Substitutions in an antibody Fv against a Curtobacterium DUF7674 protein

The starting design is an antibody Fv that sits on a largely helical face of a DUF7674 domain-containing protein from Curtobacterium. Every structure and binding effect here is a computed estimate, and none is measured.

Target: MTPNKWGEQFVAKHPEYKHLLDDPVNWDDNQDLMEHLFLGDIVIQISAAYRLDPTDARIQKTLDDLEIDYASGEEWLQNAIAVSFVESLGRRSPIVGLLGPELRQVAREMLHVK

Starting design: VH: QVQLQESGPGLVKPSETLSLTCTVSGFSVSSADLHWVRQAPGKGLEWLGVILKPGNKRYNTPFTSRLTISVDTSKNQFSLKLSSVTAADTAVYYCARSIVFALDHWGQGTLVTVSS VL: EIVLTQSPDFQSVTPKEKVTITCRASQSVHSLLHWYQQKPDQSPKLLIKHATRLDSGIPSRFSGSGSGTDFTLTINSLEAEDAATYYCQQSLSFPRTFGQGTKLEIK

This is the structural model for those sequences.
Amino acid sequence: MTPNKWGEQFVAKHPEYKHLLDDPVNWDDNQDLMEHLFLGDIVIQISAAYRLDPTDARIQKTLDDLEIDYASGEEWLQNAIAVSFVESLGRRSPIVGLLGPELRQVAREMLHVK
Amino acid sequence: QVQLQESGPGLVKPSETLSLTCTVSGFSVSSADLHWVRQAPGKGLEWLGVILKPGNKRYNTPFTSRLTISVDTSKNQFSLKLSSVTAADTAVYYCARSIVFALDHWGQGTLVTVSS
Amino acid sequence: EIVLTQSPDFQSVTPKEKVTITCRASQSVHSLLHWYQQKPDQSPKLLIKHATRLDSGIPSRFSGSGSGTDFTLTINSLEAEDAATYYCQQSLSFPRTFGQGTKLEIK
């Protein structure tokens, strides 16, 4: 699966991120999705959504699908989720406490969380 | 406590197959990525390959035709076979694991000498 | 294949001094760069993971910095037991690759 196809499928399931695919900053000169920047933008948006409403169901839906994608994904996707999503959340983010088992293990290793 | 230990013959004849087993304890072979790394005498570390948690394998380019990594979940072991060995394959062989990318635990290493 | 180039290859150092070892990647590896210590006749030991994180039980005199292509391992006050060979290793892509190693000796 390519980053372009993954990004399109992810946004199809999570339409709140559609505008991130419209932003040219997330695309390189070859029209390939820059998955690390895209995931960094999701961190910004999900963190803002959590501050407004910690019970927003879209937060947990996002986290659940990232858990699935990490657990079954190719190396490039695992690397991007680990580095540009989980590590980028930061150890103090309350969203760290909502991560599923695979991403919790990543957070323990990369952020030194409990 | 997490431990890995290599075992196998220390002497292998040229053209034959080098075969090593790594026995692990303190974790299940199914819960981690399992690597082989070697070090020729006086040289640096050379990554040989990995069997990933789902069972997928990745081998370093020079070894793609000669290397097989396999796992035996019932014995909590994984293994290395390197066919058609030459003197250039003389090295200390290490098994190691990763959970999240880094090789966080290593075996003690076993010297394998390829000599006629 | 991602090539990791360490500098220096060898350094003779005095206890209590600050030691700096560098690792340069041929392309960005983000934070997926790890450091290992290997003492004579021992297996490698994970020292720094993910560029900057000390592994459990590693003394605080060790630190790592960098991201992308340029990484540094620092020993702030060298102790005699730190005489070893140090390797960087990237985990961004297959094949996994190591730097050529940096050997530290005590004067």

Binder residues are marked HC (heavy chain) or LC (light chain) and numbered sequentially along each chain; unmarked residues belong to the target. CDR-H3 lies across two target helices, with HC Ile99 and HC Val100 near Gln105 and HC Phe101 against Asn79 and Ala82. CDR-L1 covers His36 and Val83, CDR-L2 meets Met110 and His112, and CDR-L3 reaches Glu75 and Asn79. Salt bridges join HC Lys53 to Glu102, LC Lys49 to Glu109 and LC Arg96 to Glu75.

Trial 1 is HC Phe101→Leu + LC Ser91→Thr. The phenylalanine rests on Asn79 and Ala82, while the serine grazes Glu75 and Asn79. Predicted binding is reduced, and the start remains the running best. No reliable pose emerges, so the loss of the ring cannot be weighed against the added methyl group.

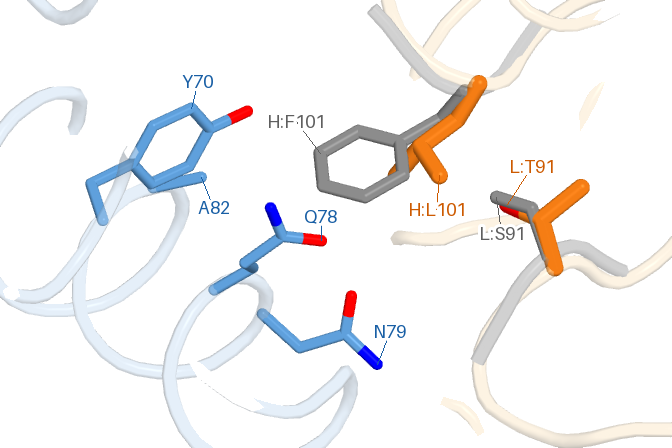
HC Phe101→Leu + LC Ser91→Thr laid onto the earlier pose, with old side chains gray, new ones orange and target Tyr70, Gln78, Asn79 and Ala82 blue. In every panel, a dashed line is a polar contact in that particular model; the text goes by what most predictions agree on, which may be fewer bonds.

Trial 2, LC Phe94→Ser, replaces a CDR-L3 ring that lies against Glu75. The variant is predicted to bind better and becomes the running best. The serine makes both side-chain and backbone hydrogen bonds with Glu75, whose carboxylate probably prefers a hydroxyl to a nonpolar ring.

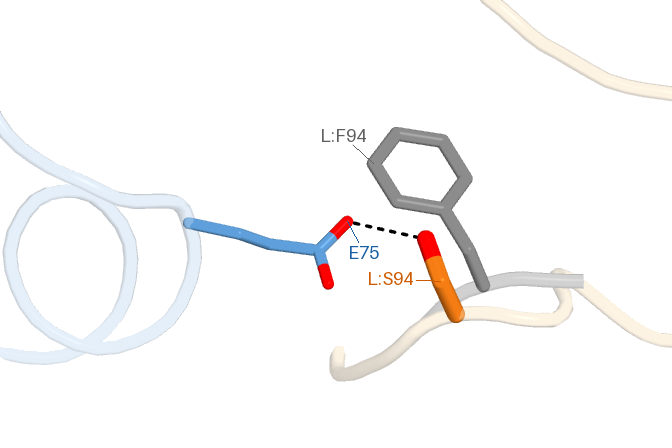
LC Phe94→Ser beside target Glu75.

Trial 3 combines LC Ser31→Ile + LC His50→Asn. The serine hydrogen-bonds to Glu87, and the histidine leans on Met110. Predicted affinity is far lower, and the complex cannot be modelled with confidence. An isoleucine side chain cannot bond to Glu87 and asparagine offers Met110 less surface, so either may contribute.

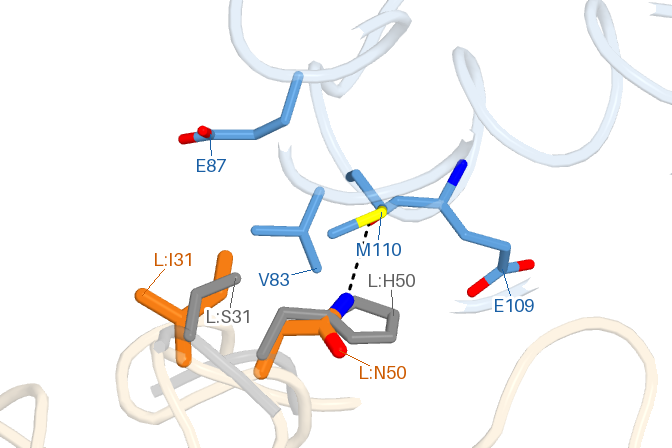
LC Ser31→Ile + LC His50→Asn with target Val83, Glu87, Glu109 and Met110.

Trial 4 is HC Ile99→Leu + LC Ser31→Gly + LC Leu92→Gly. The old residues respectively touch Gln105, hydrogen-bond to Glu87 and make a backbone bond to Asn79. This is a poorer predicted binder. The Gln105 and Asn79 contacts survive, but the Glu87 bond disappears, LC His30 leaves Val83, and LC Ser94 loses its backbone bond. Two glycines may also loosen the light-chain loops.

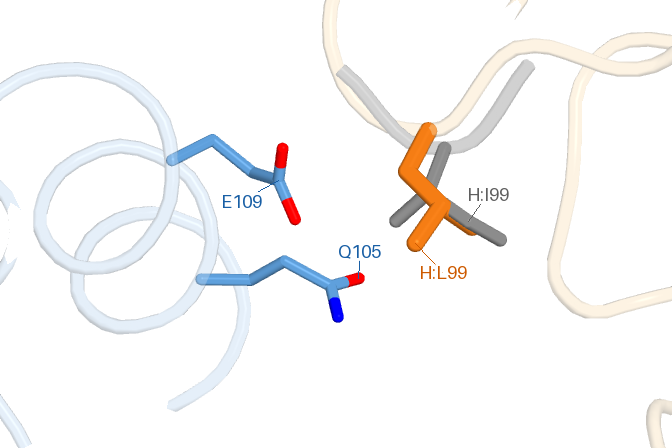
HC Ile99→Leu near target Gln105 and Glu109.

Trial 5 makes HC Val100→Ile + LC His30→Tyr + LC Arg53→Ser. The valine nestles among Gln105, Val106, Glu109 and Met110, the histidine covers His36 and Val83, and the arginine lies against His112. Predicted binding is improved, and all three enter the running best. Isoleucine and tyrosine keep their predecessors' partners, while serine hydrogen-bonds to His112. That bond is a plausible source of the gain, though this trial does not isolate it.

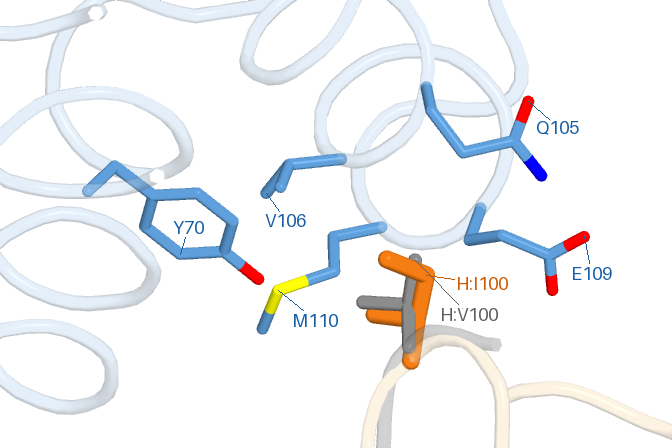
HC Val100→Ile among target Tyr70, Gln105, Val106, Glu109 and Met110.

Trial 6, LC Ser53→Leu, changes the CDR-L2 residue now bonded to His112. It is predicted to diminish binding, so serine stays. Leucine touches Met110 and His112 without a hydrogen bond, and LC His50 loses contact with Glu109. A small polar group seems to suit this spot better than the longer leucine or arginine.

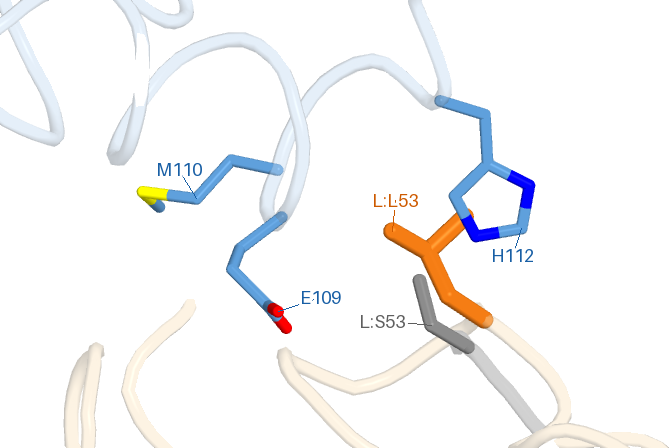
LC Ser53→Leu with target Glu109, Met110 and His112.

Trial 7 is HC Ile100→Val, a reversion at the position contacting Gln105, Val106, Glu109 and Met110. Predicted affinity is higher, and valine returns to the running best. It keeps all four partners, and LC Leu92 now rests against Asn79. The site probably fits the smaller side chain more comfortably, suggesting that the gain in trial 5 comes from the light chain.

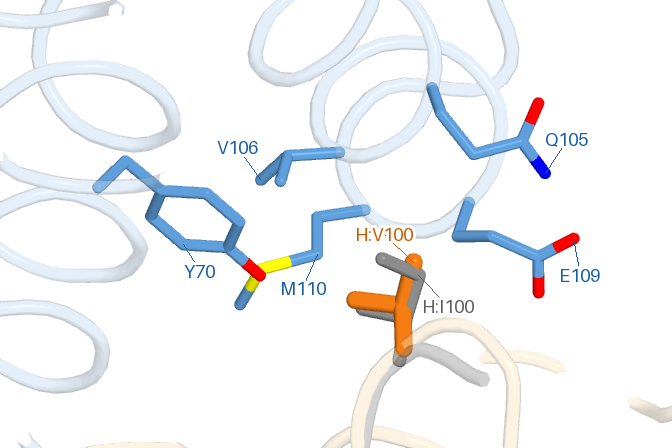
HC Ile100→Val among target Tyr70, Gln105, Val106, Glu109 and Met110.

Trial 8, LC Ser91→Gly, alters a CDR-L3 residue that only brushes Asn79. The variant is predicted to bind much worse. Glycine brushes Asn79 too, and HC Phe101 adds a contact with Gln78, so the contacts do not explain the drop. Serine may help hold the loop's shape.

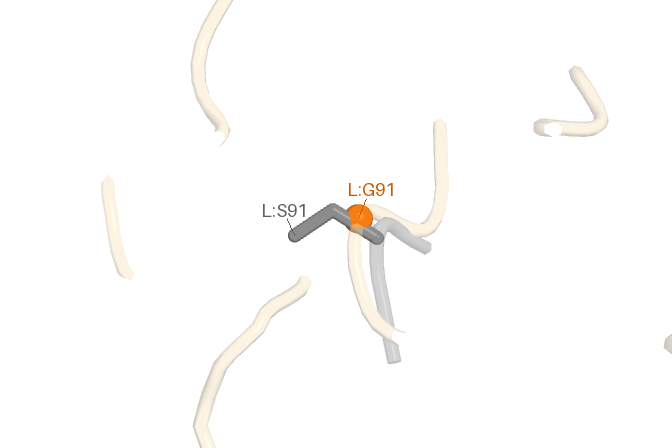
LC Ser91→Gly, with no target residue near enough to be drawn.

Trial 9 pairs HC Phe101→Val + LC Tyr30→Leu, replacing the ring on Asn79 and Ala82 and the ring on His36 and Val83. Predicted binding is greatly reduced, with no trustworthy pose. Both variants lacking HC Phe101 fare poorly, which hints that its broad surface matters, but each carries a second substitution.

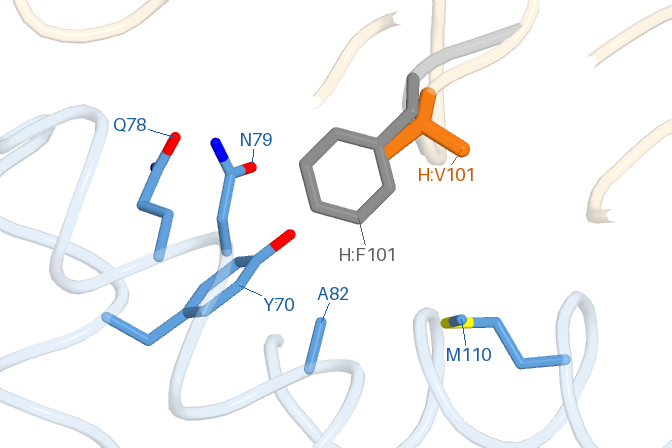
HC Phe101→Val laid onto the earlier pose, with target Tyr70, Gln78, Asn79, Ala82 and Met110.

Trial 10 is LC Tyr30→Gln + LC Leu92→Lys. The tyrosine spans His36 and Val83, and the leucine both touches Asn79 and makes a backbone bond to it. The result is a much poorer predicted binder. Glutamine touches and hydrogen-bonds to His36 but leaves Val83, while lysine retains only the backbone bond. The new polar contact apparently cannot make up for the lost packing.

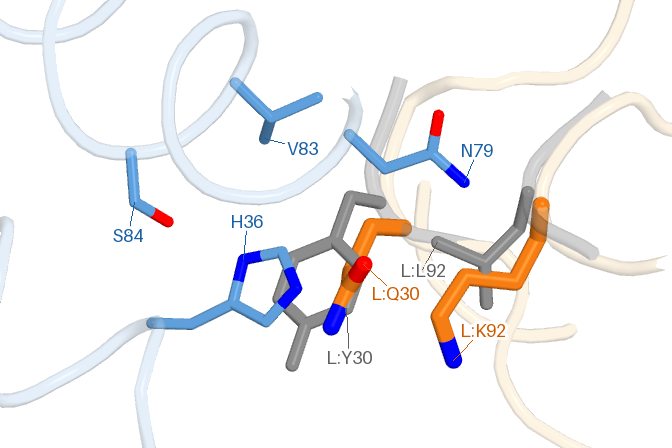
LC Tyr30→Gln + LC Leu92→Lys with target His36, Asn79, Val83 and Ser84.

Trial 11 makes HC Val100→Leu + LC Ser31→Gly + LC Arg96→Phe. The old residues supply packing from Gln105 to Met110, the Glu87 hydrogen bond and the Glu75 salt bridge. Predicted affinity is far lower, and the pose is uncertain. Depriving two carboxylates of partners is probably costly, and leucine may crowd the valine's site, but the effects cannot be separated.

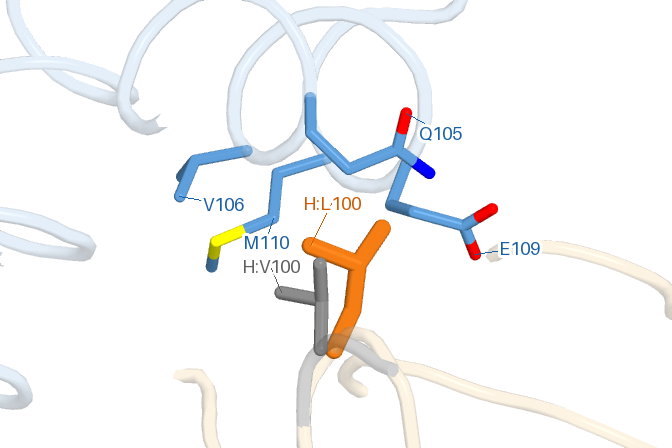
HC Val100→Leu laid onto the earlier pose, with target Gln105, Val106, Glu109 and Met110.

Trial 12, HC Pro54→Asn + HC Arg58→Asn, falls in CDR-H2. The proline skims Ala71, Ser72 and Gly73, and the arginine scarcely reaches Gly73 and Glu75. The pair is predicted to boost binding and joins the running best. HC Asn54 hydrogen-bonds to the backbone of Ala71 and Gly73 and touches Ser72, while HC Asn58 bonds to Glu75. HC Asn56 gains a bond to the Ser72 backbone and LC Ser91 a backbone bond to Asn79, although LC Leu92 loses its packing and LC Ser94 its backbone bond. Short amides, which both donate and accept hydrogen bonds, seem well matched to the exposed backbone where this target helix ends.

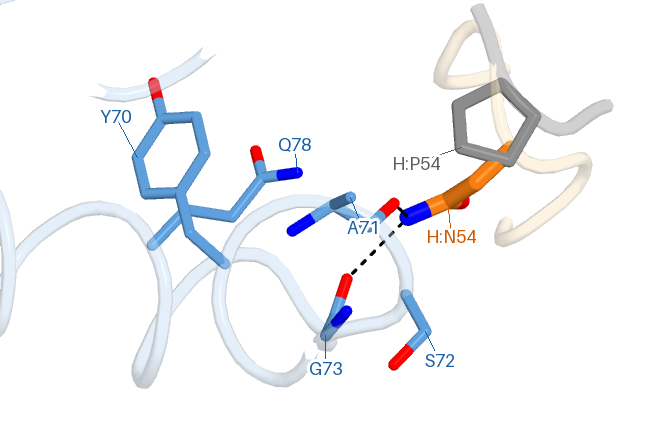
HC Pro54→Asn with target Tyr70, Ala71, Ser72, Gly73 and Gln78.

Trial 13, HC Asn54→Leu, exchanges the amide bonded to Ala71 and Gly73 for a nonpolar group of similar size. Predicted binding is sharply reduced. Leucine keeps only the Ser72 contact, and HC Asn56 and HC Asn58 lose their hydrogen bonds too, though LC Ser94 regains its backbone bond. HC Asn54 therefore appears to anchor the CDR-H2 network.

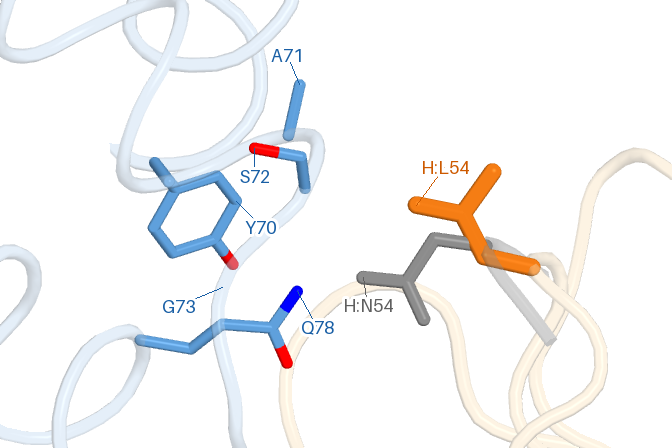
HC Asn54→Leu with target Tyr70, Ala71, Ser72, Gly73 and Gln78.

Trial 14 is HC Ile99→Gln, at the CDR-H3 residue resting on Gln105. Predicted binding is essentially unchanged, and the running best keeps isoleucine. Glutamine hardly meets Gln105, HC Phe101 picks up Met110, and LC Ser94 loses its bond to Glu75. The isoleucine's contact seems minor or easily offset.

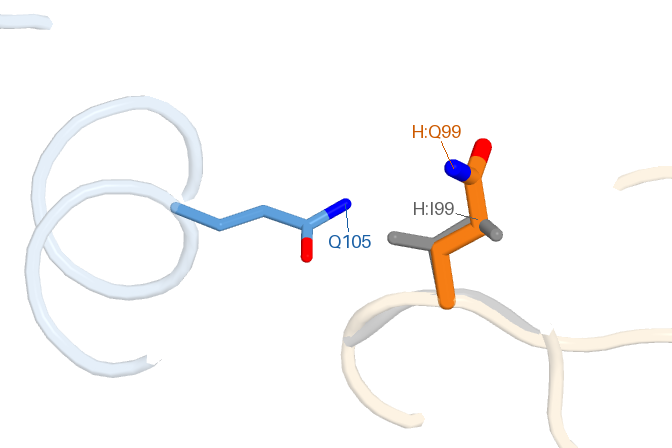
HC Ile99→Gln beside target Gln105.

Trial 15, LC Tyr30→Arg, replaces the CDR-L1 ring over His36 and Val83. Predicted affinity is about the same, so tyrosine stays. Arginine holds both contacts and adds a hydrogen bond to Ser84, while LC Ser94 loses its Glu75 bond. Its long side chain can apparently stand in for a ring.

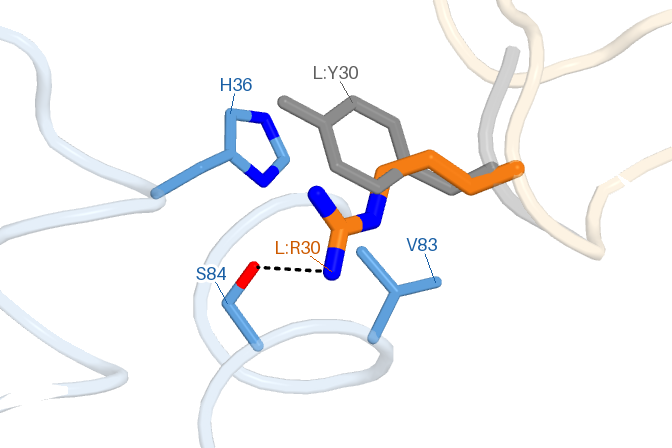
LC Tyr30→Arg with target His36, Val83 and Ser84.

Trial 16, LC Tyr30→His, restores the starting residue at that same His36 and Val83 patch. The variant is predicted to bind about equally well and is not carried forward. Histidine keeps both partners, and the LC Ser94 bond again drops out. Covering the patch seems to matter more than which residue does so, which points to LC Ser53 as the likeliest contributor in trial 5.

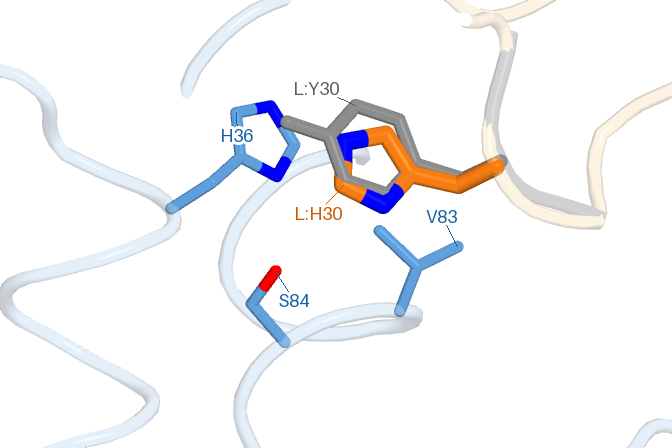
LC Tyr30→His with target His36, Val83 and Ser84.

Trial 17 is LC Leu32→Phe, where the CDR-L1 leucine sits against Asn79 and Val83. This is a far poorer predicted binder. Phenylalanine touches the same pair, but at Glu75 the HC Asn58 bond is lost and the LC Ser94 backbone bond returns. The larger ring may shift how the Fv sits, though the contacts alone do not account for so large a drop.

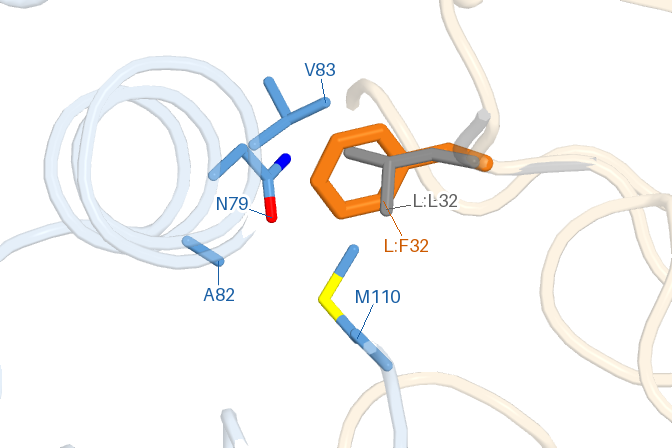
LC Leu32→Phe with target Asn79, Ala82, Val83 and Met110.

The overall best is the design from trial 12, which is predicted to bind far better than the start. It carries HC Pro54→Asn + HC Arg58→Asn + LC His30→Tyr + LC Arg53→Ser + LC Phe94→Ser, and its interface is modelled with confidence.

Final design: VH: QVQLQESGPGLVKPSETLSLTCTVSGFSVSSADLHWVRQAPGKGLEWLGVILKNGNKNYNTPFTSRLTISVDTSKNQFSLKLSSVTAADTAVYYCARSIVFALDHWGQGTLVTVSS VL: EIVLTQSPDFQSVTPKEKVTITCRASQSVYSLLHWYQQKPDQSPKLLIKHATSLDSGIPSRFSGSGSGTDFTLTINSLEAEDAATYYCQQSLSSPRTFGQGTKLEIK

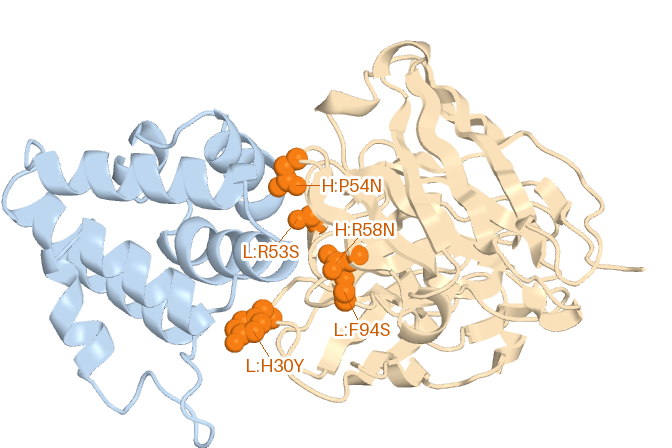
The final complex, with the target pale blue, the binder pale orange and side chains that differ from the start as orange spheres.

Against this target, the predictions favor a closely sized nonpolar center: valine at HC 100 against Val106 and Met110, leucine at LC 32 against Asn79 and Val83, and probably phenylalanine at HC 101 over Gln78, Asn79 and Ala82. Around it they favor short hydrogen-bonding side chains. Asparagines at HC 54 and HC 56 meet the backbone from Ala71 to Gly73, HC Asn58 and LC Ser94 meet Glu75, LC Ser53 meets His112, and LC Ser31 is probably useful at Glu87. The three salt bridges persist, although none is tested alone.

There is latitude at HC 99, which accepts glutamine, and at LC 30, where tyrosine, histidine and arginine all cover His36 and Val83. The predictions argue against extra bulk at HC 100 or LC 32, glycine at LC 91, and nonpolar side chains at HC 54, LC 53 or LC 94, where the target offers hydrogen bonds.